# Designing a minibinder for an NAD-dependent epimerase/dehydratase

The target was an NAD-dependent epimerase/dehydratase family protein from Pseudomonadota.

Target sequence: MKILLTGAGGFVGGHLLRTAIETFGHDNVVALTSRELDGVQSVVAKGHDLSQLGPDRFNDIDVLIHAGAFTPKSGQEANDIEACGRNISFTENLLRFQFASLKKVVFTSTLDVYAAAERISESTPLAPATLYGASKLYGEKMVEVFASQRSISHEILRLGHIYGPGEEAYQKILPLTISNILSGKPVQIWGGGEELRSFIYIEDIVSAILKAVTCDTGERVINIVGGAPISIKALVEKLVVISGRSVQVNHQAVSTRGRDFVFDNRLLKKTLLAEEYDFDRGLTAEFNHMLLKLQSVQDH

Starting binder: MNEYIEQVLKAKTPEEFADIAFKVMNEGDAELVKELIRTFAKKTGKSVQEIKDEKFDDDGDYAAYQLAKVIKEVIKEE

Co-folded model of the target and the binder:
């Protein structure tokens, strides 16, 4: 079984590539990348330009894992017209290949496609608020149409807030908080910190995606998301405990309470991920990764 | 005049404003963040609501989301 993976250079893609090679064997995993990667069979498309590849280039591929996309690192990027438009054009160009042996497409999407709700499930109405969400929803439809036209299997995996080693590339609560702790700066909580957030560990994302390669779930769409919400306040408290440091935590005077992100992940647990990674262990892994990275820079 | 207010007066885009605001938020000076928001609104000729609607209503970015909470607080005070 030969697998084509897009997005191997990203946060999810790097973990996914490593584990796919361990699971399926080096000779069975091909990465479509913008730059050559060590230790992997790669097809290099500089600037994500697929126009130089012949239409039969992927005719030996049995499964496509399409995880490659512009993913916003900040809220401002979520409405970048050009970058989000490239999500649509890259997917279109990828799906123009013959794929003569293709049996399945696994597409990574986003929970940003859903309308706001107190508790989000796969049955929640779709109403993306950003161009990023809209671009991924369009990609879902393109994959669905492509798979239908070829009578092949497909799975749409809507990824939640992923945490773990490598998340520090993003302006998210965990890396920002850990960075302040490691630099001896106070941690700022804006308001009471009561807002609930749900996290899914990076290795759980990878495990679910790779299981979707070999497993027929009978489900078109599965949310890959943590089912155990935690408040911002409780999260900061856990990180302070993990750090073993004396940390000043300030509550800034803001009366406005933000939105909760709470999900029903029963479908995930029934299909692709029976058990989530232990949250305290996952937080510790992310903390230690950032600590070791900082120590490596300081030692040089 | 405060150095961050000077920076906001020179900011050409909402992204440049947000980066300055994030630095002040990380320092924990809520009143200065509010002043930066008002300064940017006045400079651009936009209401604080218009600034919120254009760039800071995104649930995927923790820093931007926290700034949006402070912007909402300014709107309430206005």
């Amino acid at each position: 079984m030969k697998i084509l993976l897009t997005g191997a250079g990203g946060f999810v893609g790097g973990h996914l590539l490593r584990t796919a090679i361990e699971t399926f064997g080096h000779d069975n995993v091909v990465a479509l990348t913008s730059r050559e990667l060590d230790g992997v069979q790669s097809v290099v498309a500089k600037g994500h330009d697929l126009s130089q590849l012949g239409p039969d280039r992927f005719n030996d591929i049995d499964v496509l894992i399409h995880a490659g996309a512009f993913t916003p690192k900040s809220g401002q990027e979520a409405n970048d017209i050009e970058a989000c438009g490239r999500n649509i054009s890259f997917t279109e160009n990828l799906l123009r290949f013959q794929f003569a042996s293709l049996k399945k497409v696994v597409f990574t999407s986003t929970l940003d496609v859903y309308a706001a709700a107190e508790r989000i499930s796969e049955s929640t109405p779709l109403a993306p608020a950003t161009l990023y969400g809209a671009s991924k929803l369009y990609g879902e439809k393109m994959v669905e149409v492509f798979a239908s036209q070829r009578s092949i299997s497909h799975e749409i995996l809507r990824l939640g807030h992923i945490y773990g080693p490598g998340e520090e590339a993003y302006q998210k609560i965990l890396p920002l908080t850990i960075s302040n702790i490691l630099s001896g700066k106070p941690v700022q909580i804006w308001g009471g910190g009561e807002e609930l957030r749900s996290f899914i560990y990076i290795e759980d994302i990878v495990s679910a995606i790779l299981k979707a390669v070999t497993c027929d779930t009978g489900e078109r769409v599965i949310n890959i998301v943590g089912g155990a919400p935690i408040s911002i306040k409780a999260l900061v408290e856990k990180l302070v405990v993990i750090s073993g440091r004396s940390v000043q935590v300030n509550h800034q005077a803001v009366s406005t309470r933000g939105r909760d992100f709470v999900f029903d992940n029963r479908l995930l647990k029934k299909t692709l991920l029976a058990e989530e990674y232990d949250f305290d262990r996952g937080l510790t892994a992310e903390f230690n990764h950032m600590l070791l990275k900082l120590q490596s820079v300081q030692d040089h | 005049m405060n150095e961050y207010i000077e920076q906001v007066l020179k900011a050409k885009t909402p992204e440049e404003f947000a980066d300055i605001a994030f630095k002040v938020m990380n320092e924990g000076d809520a009143e200065l963040v509010k002043e930066l928001i008002r300064t940017f609104a006045k400079k651009t000729g936009k209401s604080v609501q218009e600034i919120k609607d254009e760039k800071f209503d995104d649930d995927g970015d923790y820093a931007a989301y926290q700034l949006a909470k402070v912007i909402k607080e300014v709107i309430k005070e206005e």

All structures and outcomes here came from a computational model and remain untested predictions.

1. F22Y+G28S+K69R. The binder's Phe22 had no lasting contact, and its Gly28 backbone hydrogen-bonded to target Gln252. Lys69, in the last helix, met the target's Trp190 backbone and Val254 and formed a salt bridge with its Glu195. This variant ranked lower. Arg69 kept the salt bridge, but Ser28 lost the hydrogen bond, and the binder's Lys72 and Lys76 left target Thr256. These losses may have mattered, though no single change could be blamed.

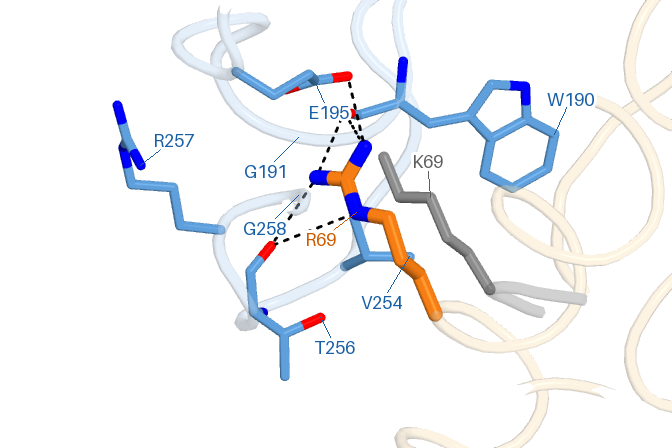
K69R, with the old side chain gray, the new one orange, and target residues including Trp190, Glu195 and Thr256 blue. Here and below, any dashes link polar atoms that lie close in one sampled model; the text goes by what most predictions agree on, which may be fewer bonds.

2. D58L+D59N+E73Q. In the binder's loop, Asp58 grazed target Thr130, while Asp59 paired with target Arg259 and touched Phe261. Binder Glu73 lay against target Val254 and hydrogen-bonded to Ser255. Computed binding held level, and the parent sequence stayed. Leu58 reached target Gly75, Asn59 hydrogen-bonded to Arg259, and Gln73 preserved the glutamate's contacts, suggesting that neither 59 nor 73 needed a charge.

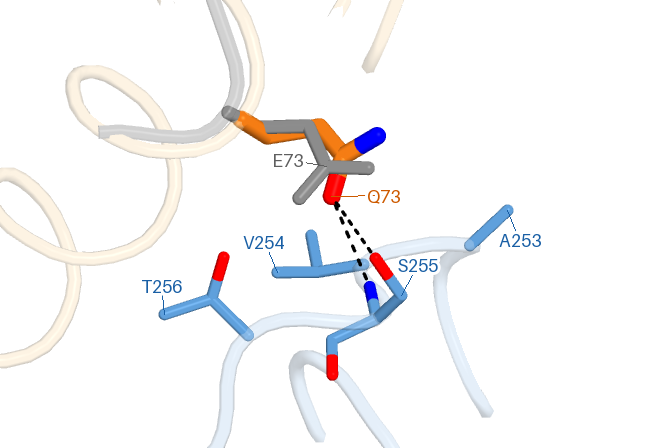
E73Q beside target Val254, Ser255 and Thr256.

3. G28R+Y65K+E73D. The binder's Gly28 bonded to target Gln252, Tyr65 rested on target Gly258, and Glu73 held target Ser255. The modelled interface deteriorated. Asp73 added hydrogen bonds to target Thr256, but Lys65 moved to target Phe261 and Arg28 gave up the backbone bond, making those two the likelier causes.

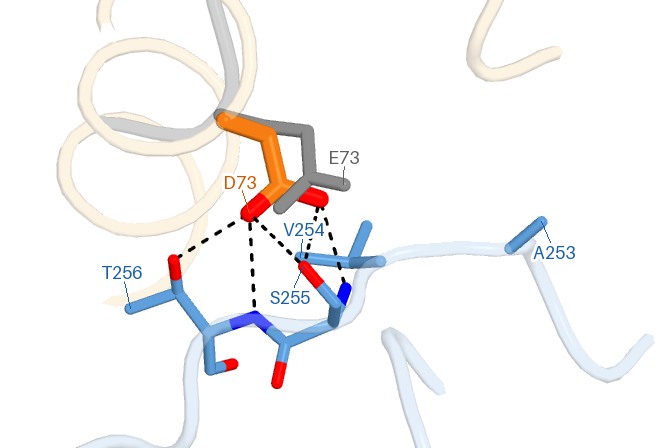
E73D with target residues Ala253 through Thr256.

4. M25F. Met25, in the binder's second helix, leaned against Trp190 on a target strand. With phenylalanine there, the binder was far less likely to bind, by the model, which could not place it reliably. A rigid ring may not have fitted where flexible methionine did.

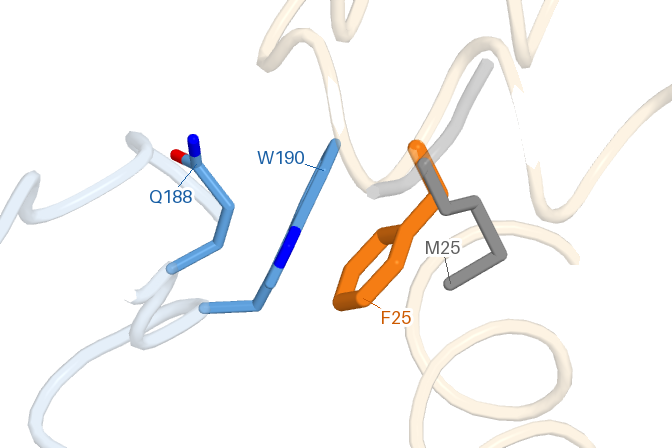
M25F near target Gln188 and Trp190.

5. E27K+D58E+Y62H. The binder's Glu27 and Asp58 only brushed target Gln188 and Thr130, respectively, whereas Tyr62 nestled against target Lys172 and Ile173. Computed binding went down. His62 kept those neighbors and added target Ile232, while Lys27 and Glu58 stayed marginal. Histidine's smaller, more polar ring perhaps suited this greasy patch less, but the contacts did not settle the cause.

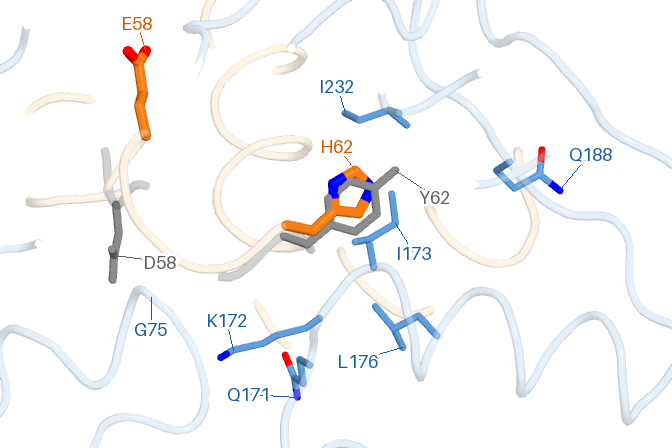
Y62H and D58E, with target residues including Gly75, Lys172, Ile173 and Ile232.

6. V70A. The binder's Val70, in the last helix, also touched target Trp190. Trimming it to alanine lowered the ranking. Ala70 still reached the tryptophan, and binder Val33 joined it, but a lone methyl group probably covered the ring less well.

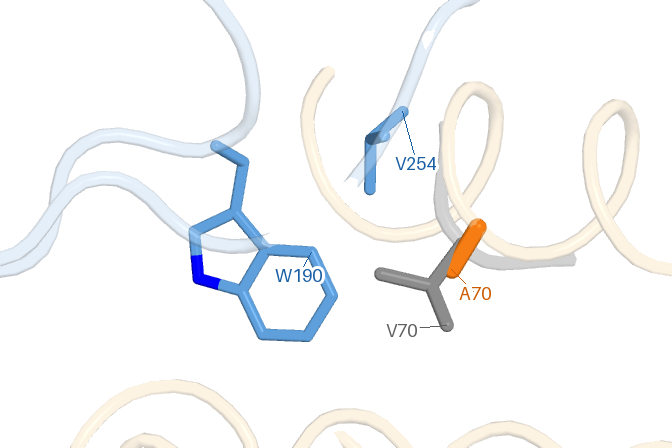
V70A beside target Trp190 and Val254.

7. M25K. This change replaced the binder's methionine against target Trp190 with a similarly long but charged side chain. Computed binding fell sharply, and no dependable arrangement of the complex emerged. Burying a charge at this nonpolar contact was probably costly.

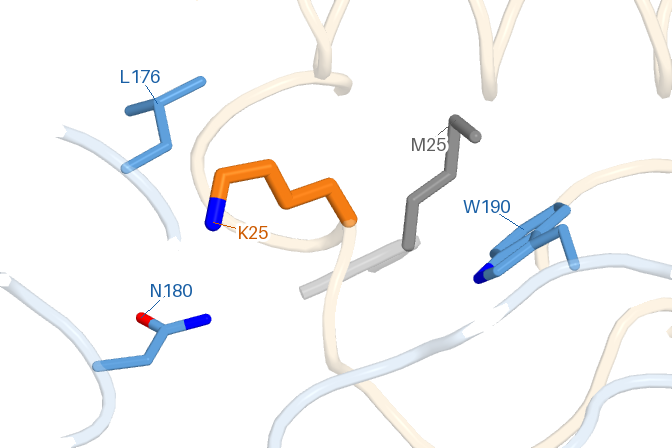
M25K with target Leu176, Asn180 and Trp190.

8. N26Q+G60E+K69L. The binder's Asn26 hydrogen-bonded to target Asn180, its Gly60 backbone bonded to target Lys172, and its Lys69 paired with target Glu195. The modelled interface improved, and this variant became the parent sequence. The binder shifted position. Gln26 kept Asn180 and added a backbone bond to target Gln188, while Leu69 traded the salt bridge for contact with target Arg257 and a backbone bond to Thr256. Binder Tyr62 gained target Leu176, and binder Gln66 bonded to the Gln188 backbone. The new fit apparently outweighed placing Glu60 near the like charge of target Asp112, although credit could not be divided among the changes.

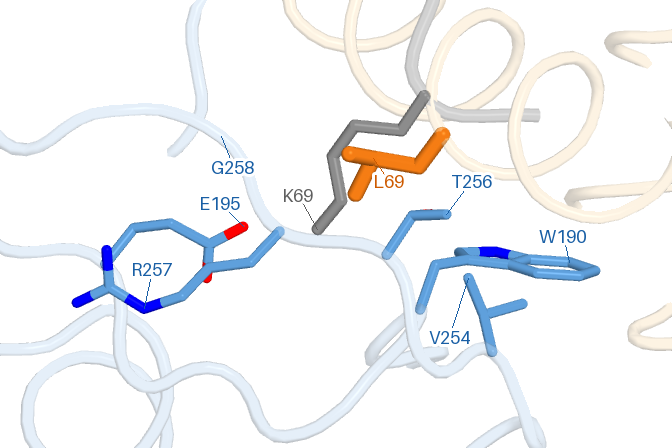
K69L among target Trp190, Glu195, Thr256 and Arg257.

9. A63R. Ala63, early in the binder's last helix, scarcely reached target Leu176. Arginine made the binder more likely to bind, by the model, and was carried forward with the previous three changes. Arg63 lay against the target's Leu176 and Gln171, and binder Asp61 also gained Gln171. The long side chain plausibly filled a gap, offering its carbon stem to the leucine and a polar tip to the surroundings.

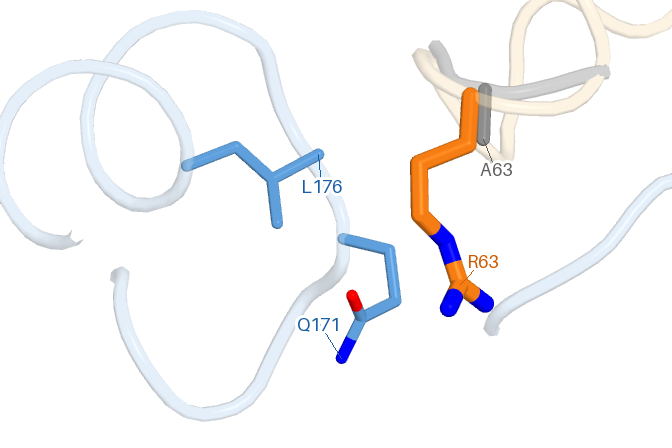
A63R next to target Gln171 and Leu176.

10. E6K+K55V+Y65H. The binder's Glu6 had no persistent partner, and Lys55 skimmed target Gln76. Tyr65 by now hydrogen-bonded to the target's Glu195, Arg197 and Gly258 backbone. The ranking hardly moved, so the parent sequence was retained. Lys6 and Val55 made no stable contact, and His65 simply rested against Glu195. The tyrosine's hydrogen bonds thus seemed dispensable, unless the other changes compensated.

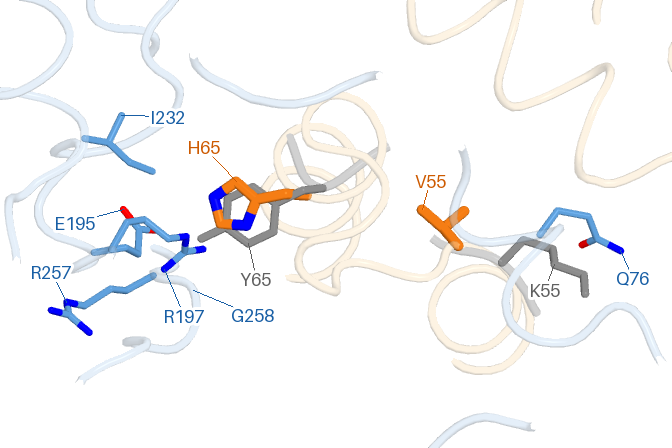
Y65H and K55V, with target residues including Gln76, Glu195, Arg197 and Gly258.

11. E73D. The binder's Glu73 lay along the target's Val254–Thr256 loop, hydrogen-bonding to its backbone and to Ser255. Shortening it left computed binding about the same, and the change was not adopted. Asp73 and binder Lys76 gained bonds to the Thr256 side chain, while the binder's Tyr65 and Leu69 lost contacts. Gains and losses may have cancelled, which also suggested that E73D was not the problem in variant 3.

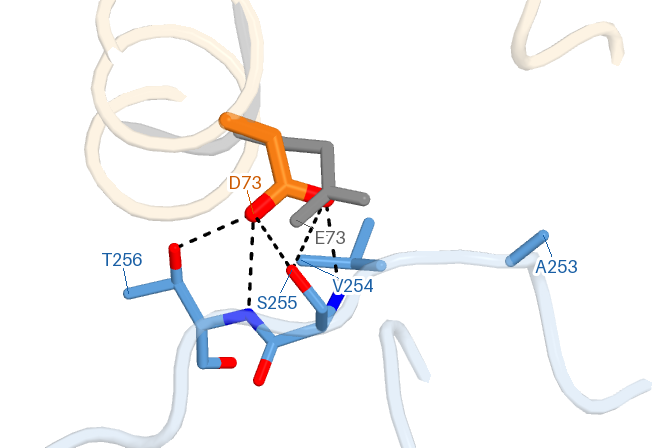
E73D alongside target Val254, Ser255 and Thr256.

12. E27D+G28R+D61E. The binder's Glu27 lay at the fringe of target Gln188, Gly28 bonded to target Gln252, and Asp61 sat against target Ser74 and Gln171. This variant ranked far lower, with no trustworthy placement on the target. Every variant replacing Gly28 had lost ground, hinting that this turn favored glycine's flexible backbone, but that change was never made alone. The longer Glu61 might also have crowded its site.

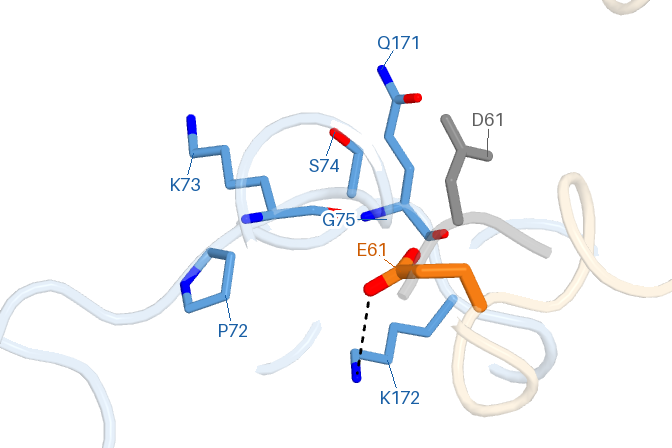
D61E near target Ser74, Gln171 and Lys172.

13. Q26K+K55R+E73M. The binder's Gln26 hydrogen-bonded to target Asn180, Pro186 and Gln188, Lys55 made glancing contact with target Gln76, and Glu73 bonded to target Ser255 and Thr256. The modelled interface deteriorated severely, leaving the binder's position uncertain. Lysine cannot accept hydrogen bonds as glutamine does, and methionine is a poor partner for hydroxyl and backbone groups, so either could have been responsible.

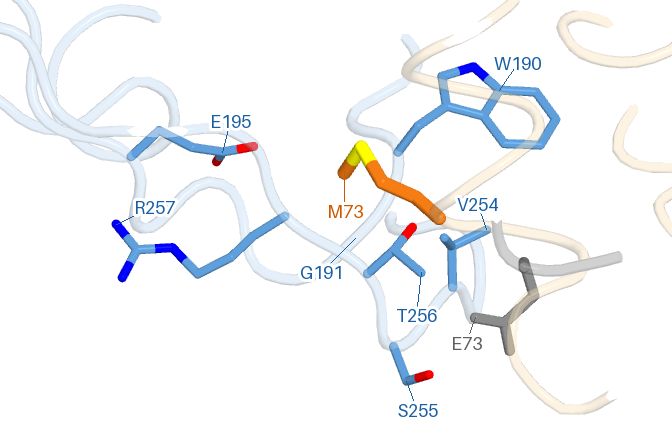
E73M overlaid on the parent sequence's pose, with target residues including Val254, Ser255 and Thr256.

14. R63M. The binder's Arg63 spanned target Gln171 and Leu176. With methionine in its place, computed binding went down. Met63 only grazed Leu176, binder Asp61 lost Gln171, and binder Leu69 lost target Trp190. Since both alanine and methionine fell short, arginine's reach and polar tip probably counted for more than nonpolar bulk.

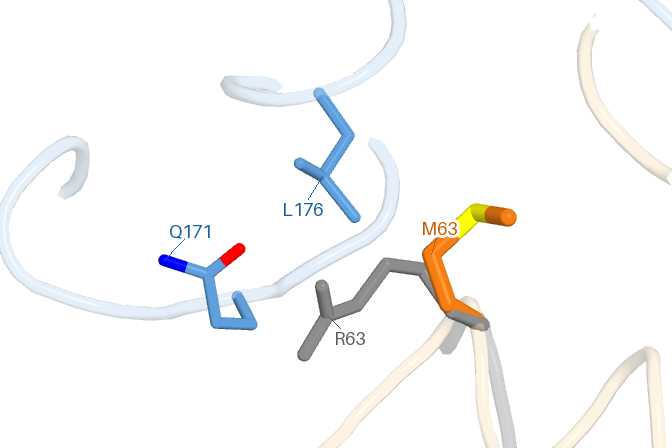
R63M with target Gln171 and Leu176.

15. M25I+D59N+Y65H. The binder's Met25 touched target Trp190, Asp59 contacted target Lys172 and Phe261, and Tyr65 bonded to target Glu195, Arg197 and Gly258. By the model, this variant was less likely to bind. Ile25 kept Trp190, His65 touched Glu195 and target Ile232, and Asn59 switched to Arg197. Binder Glu60 lost the salt bridge it had by then formed with Lys172. D59N and Y65H had each appeared in neutral variants, so the branched isoleucine was a suspect, as was the rearranged loop.

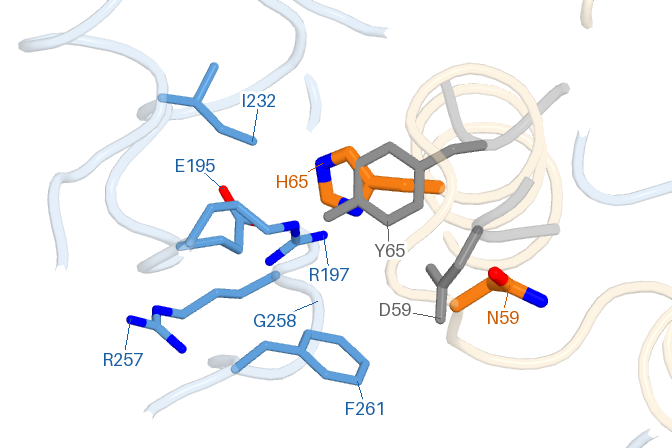
Y65H and D59N, with target residues including Glu195, Arg197, Ile232 and Phe261.

The best design was variant 9, carrying N26Q+G60E+A63R+K69L. It ranked far higher than the start, and its interface was predicted with confidence.

Final binder: MNEYIEQVLKAKTPEEFADIAFKVMQEGDAELVKELIRTFAKKTGKSVQEIKDEKFDDDEDYRAYQLALVIKEVIKEE

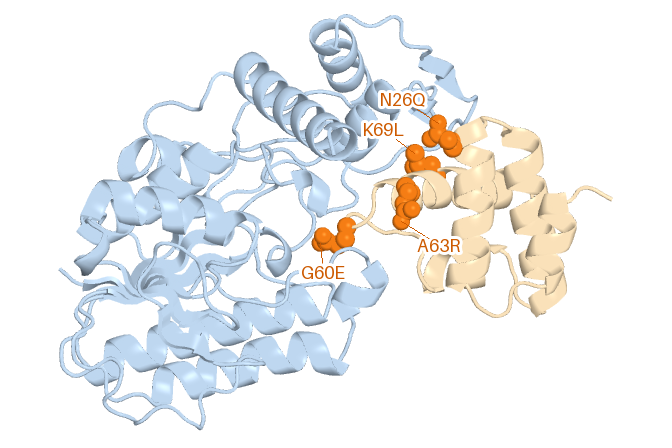
The final complex, with the target pale blue, the binder pale orange, and side chains that differ from the start as orange spheres.

The predictions favored a nonpolar cradle for target Trp190, built from the binder's Met25, Ala30, Leu69 and Val70, with Gln66 alongside. Methionine was preferred at 25 and valine over alanine at 70. At the target's Gln171–Leu176 stretch, they favored an aromatic Tyr62 and a long, polar-tipped Arg63, the only change shown to help on its own.

Around this core, the model favored hydrogen-bonding groups: binder Gln26 toward target Asn180 and Gln188, the Gly28 backbone toward target Gln252, and an acid or amide at 73 toward target Ser255. Binder Glu60 paired with target Lys172, though it, Gln26 and Leu69 were supported only as a set. The clearest things to avoid were phenylalanine or lysine at 25, alanine at 70 and swapping Arg63 for alanine or methionine. Replacing Gly28, or placing lysine at 26 or methionine at 73, also looked risky, on the weaker evidence of combined changes.